# Nanobody edits against YybR

The target was the putative HTH-type transcriptional regulator YybR.

Target sequence: MTVAETKVKAAREREEACLTPCPIERGMRIIGGKWKGSILWHLQDGPMRFNELTRQLGGASKKMVDQRLKEMEQQGLVSRHVLSTRPIAVAYEITEFGRSSLAVLDQLRAWAEQHQL

Starting nanobody, numbered sequentially along the chain: QVQLQESGGGLVQAGGSLRLSCAASGRNVRIYTSGWFRKAPGKEREFVAAINLRRGSTYYADSVKGRFAFSRDNAKNTVYLQMNSLKPEDTAVYYCVADKFAILSDFREEDFDYWGQGTQVTVSS

Backbone model:
């Protein structure tokens, strides 16, 4: 096997690894995207009623926040608590799994601030 | 069910200080927000101060910033409001409030599920 063939094989193997979700990509699929990080960040202060959470998320509609919270519940990042059904009222609480991501989110925040992103 | 017991109210001259206490009791509910509202004669009840019991963040109405300060004793489930440089305008019944959820802004009366009976603070000129 020539040097050129060895380089082509190594490059293909790296390309194939990029096509497979790596741990970073798998993590970003869970905590990435608009509003999820901010939701997790605010829930570190304790469980929060839906309306309070939407007030903390400036620029997000209630419909958008509700959609993100449903996704995050399915991903195990938050748990949903029904407080009443007449009128409907719910609160959300960060799970142990969701809380485990806060250190990563804090480092991401610091990096973003450092580079004025 | 949470019960809130205020203490520390009384009569004080302008420029003086008082420390209010609010002890929470009850076995079934964890509290994440504690605070104070006040009701002066002829005025609507108004927000004074709040503390997030998870992380310790404090929030103050503009009229009391720099003069009032929170502290707490977690072993006793008690929060304290140190009120310094008191003014006649601070005369009111002070109500301890609490909630089982985090409240971080727009501290409205309806956001708090638990209320104490109130303690009178009177500041004479």
């Amino acid at each position: 096997m020539t040097v050129a063939e060895t380089k082509v094989k190594a490059a293909r193997e790296r390309e194939e690894a990029c096509l497979t979700p790596c741990p970073i990509e798998r993590g970003m699929r869970i905590i990435g995207g608009k509003w999820k990080g901010s939701i997790l960040w605010h829930l570190q202060d304790g469980p929060m009623r839906f309306n309070e959470l939407t007030r903390q998320l400036g620029g997000a509609s209630k419909k958008m926040v509700d959609q993100r919270l449903k996704e995050m519940e399915q991903q195990g990042l938050v748990s949903r608590h029904v407080l009443s059904t007449r009128p409907i009222a719910v609160a959300y609480e960060i799970t142990e799994f969701g809380r485990s991501s806060l250190a990563v989110l804090d480092q991401l925040r610091a990096w973003a601030e450092q580079h004025q992103l | 069910q949470v019960q809130l017991q205020e203490s520390g109210g009384g009569l004080v001259q302008a420029g003086g200080s008082l420390r209010l206490s609010c002890a929470a009791s009850g076995r079934n509910v964890r509290i994440y927000t504690s605070g104070w509202f006040r009701k002066a004669p002829g005025k609507e009840r108004e927000f004074v101060a709040a503390i997030n019991l998870r992380r310790g963040s404090t929030y103050y109405a503009d009229s009391v910033k720099g003069r009032f300060a929170f502290s707490r004793d977690n072993a006793k489930n008690t929060v304290y409001l140190q009120m310094n440089s008191l003014k006649p305008e601070d005369t009111a019944v002070y109500y301890c409030v609490a909630d089982k959820f985090a409240i971080l802004s727009d501290f409205r009366e309806e956001d708090f599920d638990y209320w104490g009976q109130g303690t009178q603070v009177t500041v004479s000129s």

All structures and effects on binding described here came from computation, not experiment.

## Trial 1: L104K

The binder's Leu104, in CDR3, lay against target Asp45, Met48 and Gln56, with a backbone hydrogen bond to Glu52. Lysine here was predicted to be strongly beneficial, and this design became the current lead.

Lys104 kept those contacts and added a salt bridge to Asp45 and a hydrogen bond to His42, while binder Ser105 gained a hydrogen bond to Glu52. Lysine's carbon chain probably stood in for leucine while its amine reached polar partners.

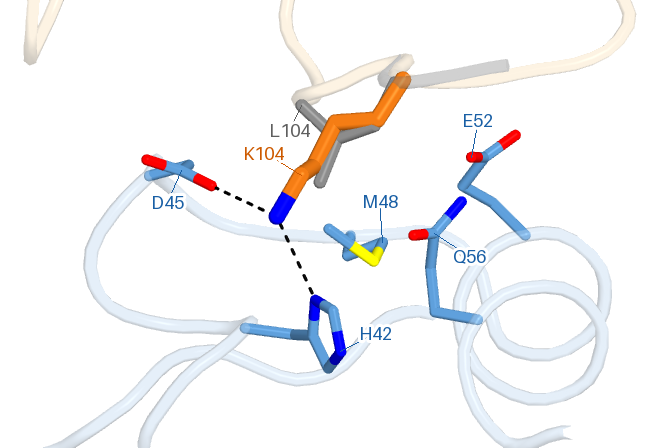
L104K beside target His42, Asp45, Met48, Glu52 and Gln56, with the old side chain gray, the new one orange and target residues blue. These views use one predicted model apiece and draw its polar contacts as dashes; the text follows the consensus of the predictions, so the two can differ.

## Trial 2: K100N

Lys100 in the binder's CDR3 only grazed target Pro47. Asparagine was expected to reduce affinity and was not kept. It grazed Pro47 too, so the contacts did not explain the loss.

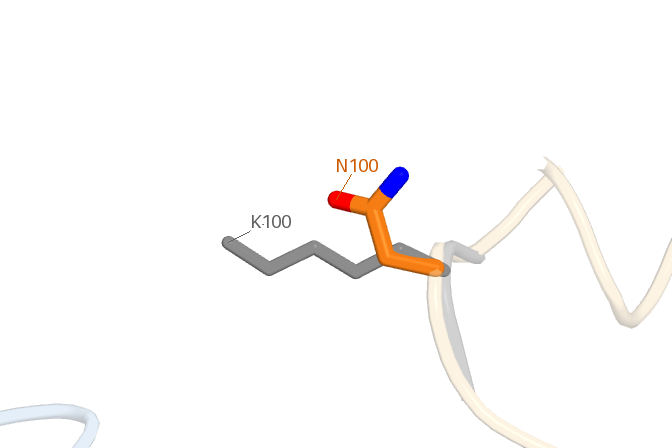
K100N, with no target residue near enough to be drawn.

## Trial 3: D99Y+S105G+D111G

In CDR3, binder Asp99 formed a salt bridge with target Arg49, and Ser105 hydrogen-bonded to Glu52 and Gln56. Binder Asp111 made a backbone hydrogen bond to Arg49 but sat near the like-charged Glu52. Together, the edits were predicted to be harmful and were dropped.

Tyr99 hydrogen-bonded to Arg49, Gly105 made only a backbone bond to target Arg55, and Gly111 had no lasting contact. Binder Asp106 and Asp113 also lost their salt bridges. The weakened charge pairing may have mattered, but no single edit could be blamed.

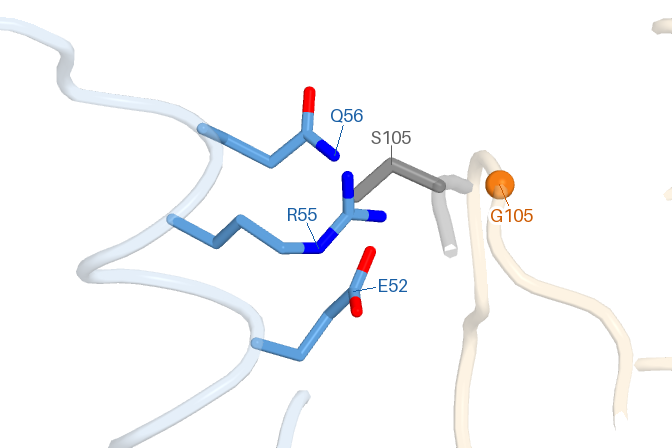
S105G with target Glu52, Arg55 and Gln56.

## Trial 4: N52L+I103V+D106M

The binder's Asn52, in CDR2, touched target Asp45 and hydrogen-bonded to its backbone. In CDR3, Ile103 brushed target Arg49 and Glu52, and Asp106 formed a salt bridge with target Arg55. The combination brought a predicted gain and became the current lead.

Leu52 rested against Asp45 without the hydrogen bond, and Val103 remained peripheral. Met106 lay along target Arg55, which gained a hydrogen bond from binder Ser105. Nonpolar contact may have compensated for the lost polar bonds, though the edits' separate contributions were unknown.

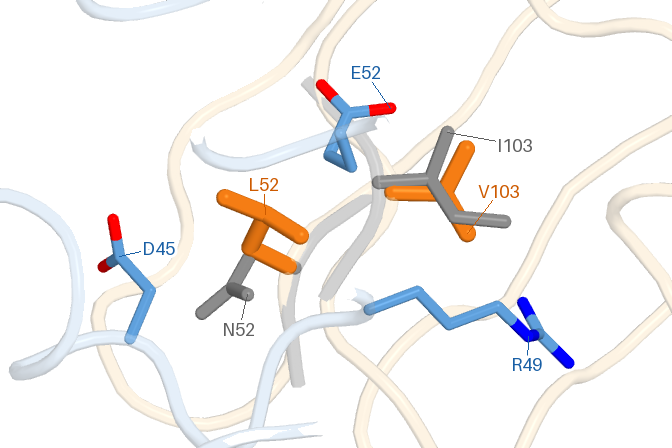
N52L and I103V with target Asp45, Arg49 and Glu52.

## Trial 5: S57I

Ser57 in the binder's CDR2 had no consistent contact with the target. Isoleucine was expected to enhance affinity, and it joined the current lead.

Ile57 only skimmed target Asp45. However, binder Ala102 regained a contact with Gly46 lost in the previous trial, and Lys104 added a hydrogen bond to the His42 backbone. The benefit may therefore have been indirect, through better seating of CDR3.

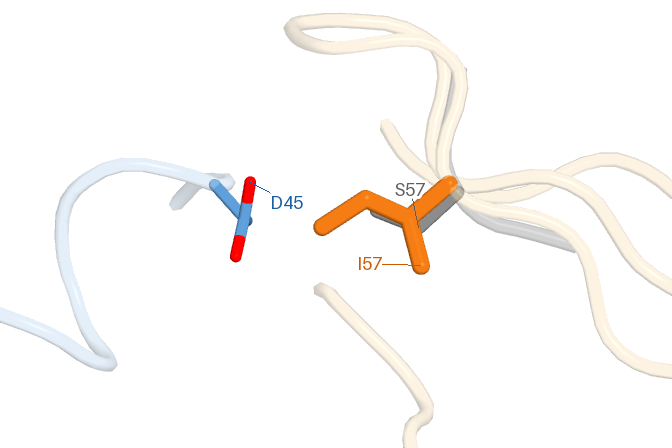
S57I with target Asp45.

## Trial 6: A102G

The binder's Ala102, in CDR3, nestled against target Asp45 and Gly46 and shared a backbone-to-backbone hydrogen bond with Pro47. Glycine was predicted to be highly deleterious and was rejected.

The complex could not be modelled reliably, leaving the new contacts unknown. Removing the methyl group may have cost a close fit and loosened the loop.

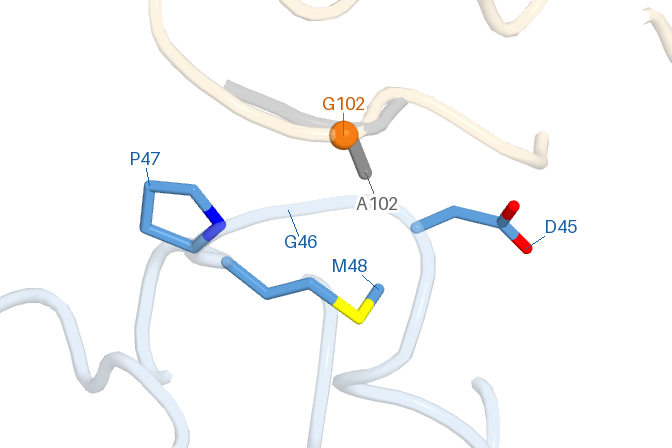
A102G with target Asp45, Gly46, Pro47 and Met48.

## Trial 7: K104R

Binder Lys104 paired with target Asp45, hydrogen-bonded to the side chain and backbone of His42, and retained its Met48, Glu52 and Gln56 contacts. Arginine was expected to hurt, so lysine stayed.

Arg104 preserved most of this, including the salt bridge, but lost the hydrogen bond to the His42 side chain. Binder Ala102 also lost contact with Asp45. Despite new contacts elsewhere, the broader guanidinium group seemed to fit less well than an amine.

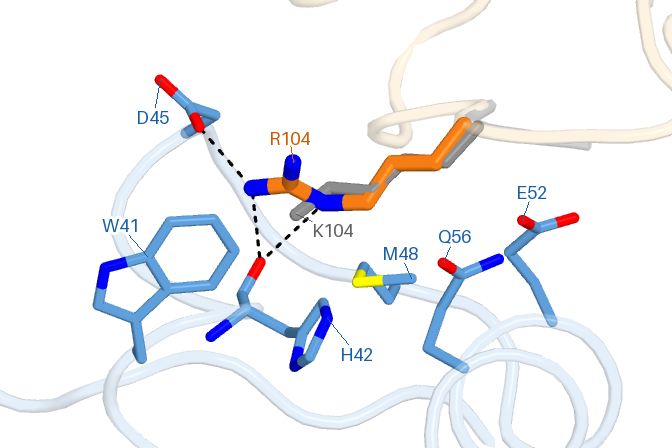
K104R with target Trp41, His42, Asp45, Met48, Glu52 and Gln56.

## Trial 8: S105L

Binder Ser105 hydrogen-bonded to target Glu52 and Arg55, also engaging Glu52 through the backbone. Leucine caused a large predicted loss and was discarded.

Leu105 made none of those bonds and merely brushed Gln56, while binder Met106 lost contact with target Arg55. A bulky hydrocarbon was probably a poor substitute for a hydroxyl between charged residues.

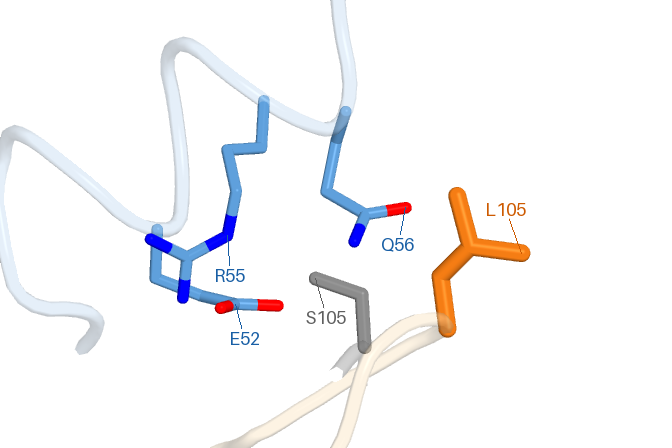
S105L with target Glu52, Arg55 and Gln56.

## Trial 9: F101L

Phe101 in the binder's CDR3 covered target Pro47, Met48, Arg49, Leu83 and Ala91. Leucine was predicted to be harmful and was not adopted.

Leu101 no longer reached Met48 or Leu83. The salt bridge from binder Asp99 to Arg49 and the backbone bond from Lys104 to Glu52 also disappeared. The smaller side chain probably underfilled this largely hydrophobic patch.

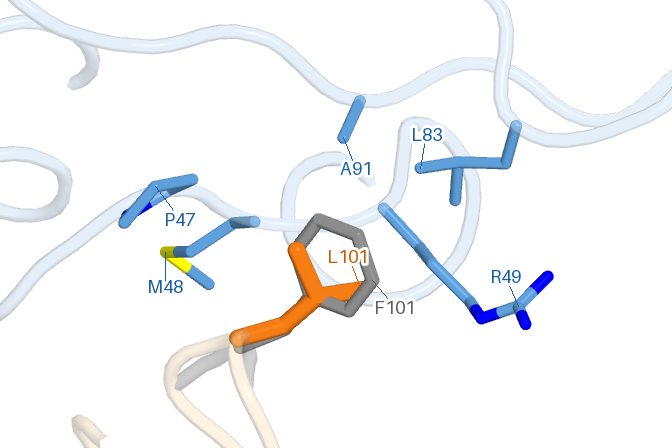
F101L with target Pro47, Met48, Arg49, Leu83 and Ala91.

## Trial 10: K104F

The amine of binder Lys104 linked target His42 and Asp45, while its chain lay against Met48 and Gln56. Phenylalanine was expected to reduce affinity sharply, and the current lead stood.

Phe104 touched His42, Met48 and Gln56 and kept the backbone bond to Glu52, but the salt bridge and His42 hydrogen bonds were gone. Binder Ser105 lost its hydrogen bonds too. As with the original leucine, hydrophobic contact alone appeared insufficient.

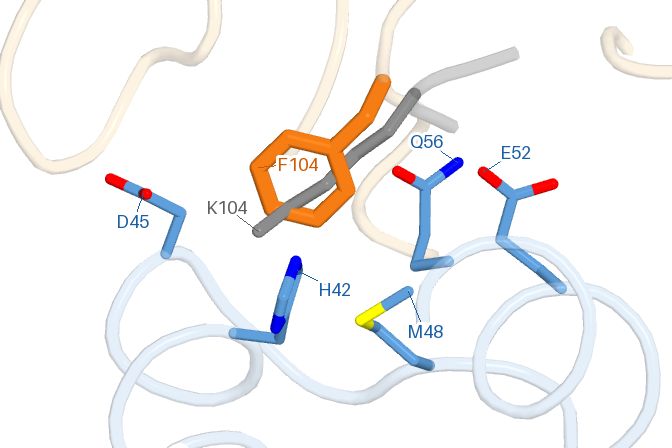
K104F with target His42, Asp45, Met48, Glu52 and Gln56.

## Trial 11: F101V

The ring of binder Phe101 spanned the target's Pro47–Arg49 loop and strand residues Leu83 and Ala91. Valine was predicted to be strongly deleterious and was set aside.

Val101 retained Pro47, Arg49 and Leu83 but lost Met48 and Ala91. It fared worse than leucine, consistent with a patch that needed a large side chain.

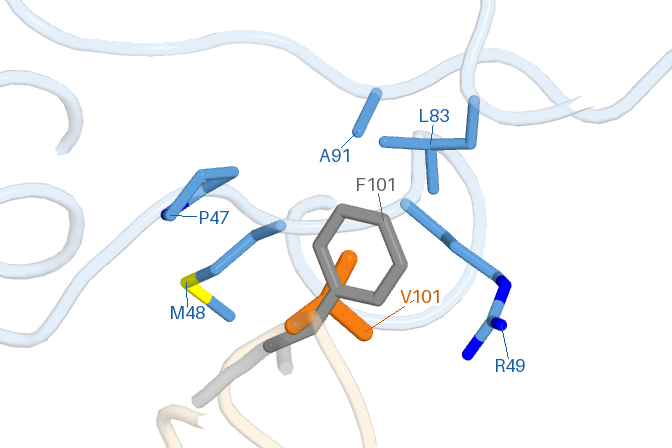
F101V with target Pro47, Met48, Arg49, Leu83 and Ala91.

## Trial 12: S105R

Binder Ser105 bridged target Glu52 and Arg55 through hydrogen bonds. With arginine the outcome was a predicted loss, so serine remained.

Arg105 hydrogen-bonded to Gln56 instead. Binder Asp111 gained a salt bridge to target Arg55 but approached the like-charged Glu52. Arginine's polarity may explain why it fared better than leucine, yet neither reproduced serine's bonds.

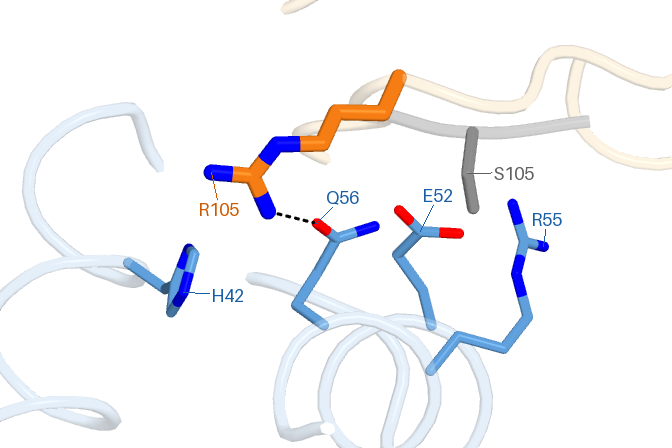
S105R with target His42, Glu52, Arg55 and Gln56.

## Trial 13: N28D+F101L+D113A

Binder Asn28, in CDR1, had no stable target contact. Phe101 covered the patch around target Met48, and Asp113 in CDR3 formed a salt bridge with target Arg49. The set was predicted to be roughly neutral and was not carried forward.

Asp28 and Ala113 made no lasting contacts, Leu101 again missed Met48 and Leu83, and binder Asp99 lost its salt bridge. Since F101L alone was expected to hurt, one or both of the other edits apparently compensated, though the contacts did not show how.

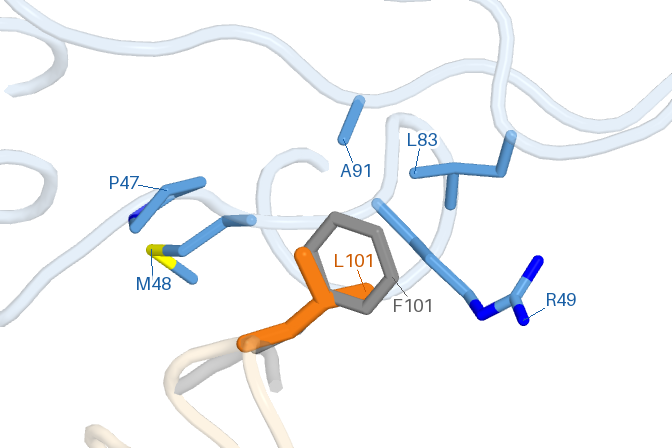
F101L with target Pro47, Met48, Arg49, Leu83 and Ala91.

## Trial 14: A102Y

Binder Ala102 sat against target Asp45 and Gly46, its backbone bonded to that of Pro47. Tyrosine was expected to hurt badly and was rejected.

No trustworthy binding arrangement emerged. The ring may have been too large for this close approach, which, alongside the glycine result, suggested a narrow size preference.

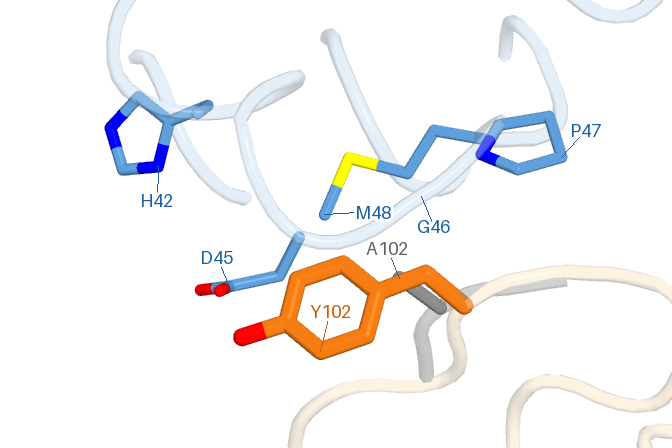
A102Y with target His42, Asp45, Gly46, Pro47 and Met48.

## Trial 15: Y32Q

Tyr32 in the binder's CDR1 rested on target Gly46 and Pro47. Glutamine was predicted to be deleterious, leaving the current lead unchanged.

Gln32 touched only Pro47. Binder Ala102 also lost Gly46, although binder Arg54 picked it up. A flat ring probably covered this loop better than a flexible amide.

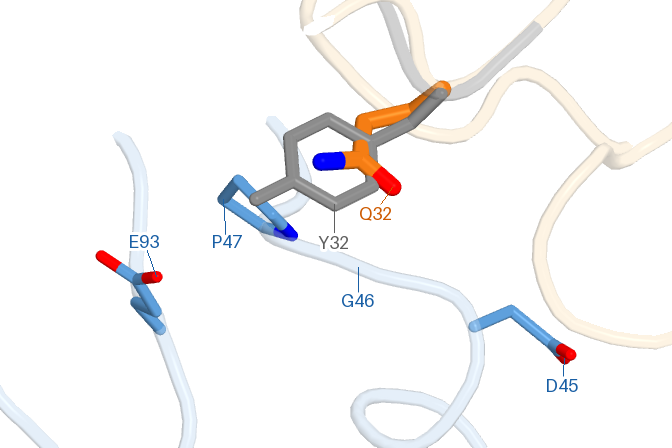
Y32Q with target Asp45, Gly46, Pro47 and Glu93.

## The final design

The best design, from trial 5, carried N52L+S57I+I103V+L104K+D106M. It had a confidently modelled interface and a large predicted gain over the start.

Final sequence: QVQLQESGGGLVQAGGSLRLSCAASGRNVRIYTSGWFRKAPGKEREFVAAILLRRGITYYADSVKGRFAFSRDNAKNTVYLQMNSLKPEDTAVYYCVADKFAVKSMFREEDFDYWGQGTQVTVSS

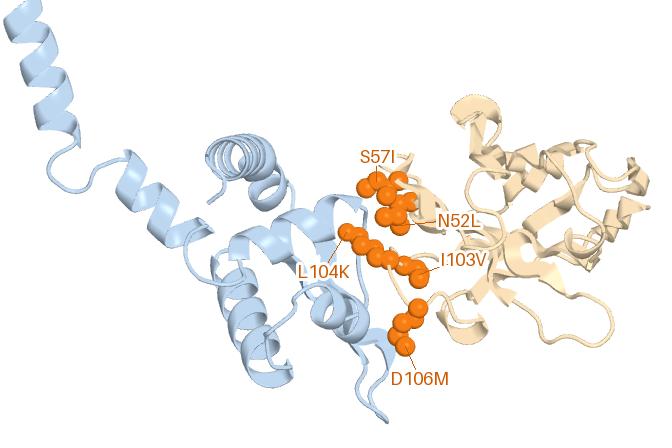
The final complex, with the target pale blue, the binder pale orange and side chains that differ from the start shown as orange spheres.

## What YybR wants from a binder

The predictions favored an interface carried mainly by binder CDR3. Position 101 preferred a large aromatic over the patch around target Met48, and 102 preferred alanine against the Asp45–Pro47 stretch. Lysine at 104 suited target His42 and Asp45, and a small hydroxyl at 105 suited target Glu52 and Arg55.

In supporting roles, the predictions favored binder Tyr32, Lys100 and Ile57, with Leu52, Val103 and Met106 supported only as a group. Binder Asp99 and Asp113 paired with target Arg49, but neither was shown to be essential.

They disfavored shrinking binder Phe101 on its own, glycine or tyrosine at 102, arginine or a purely hydrophobic residue at 104, and bulky side chains at 105.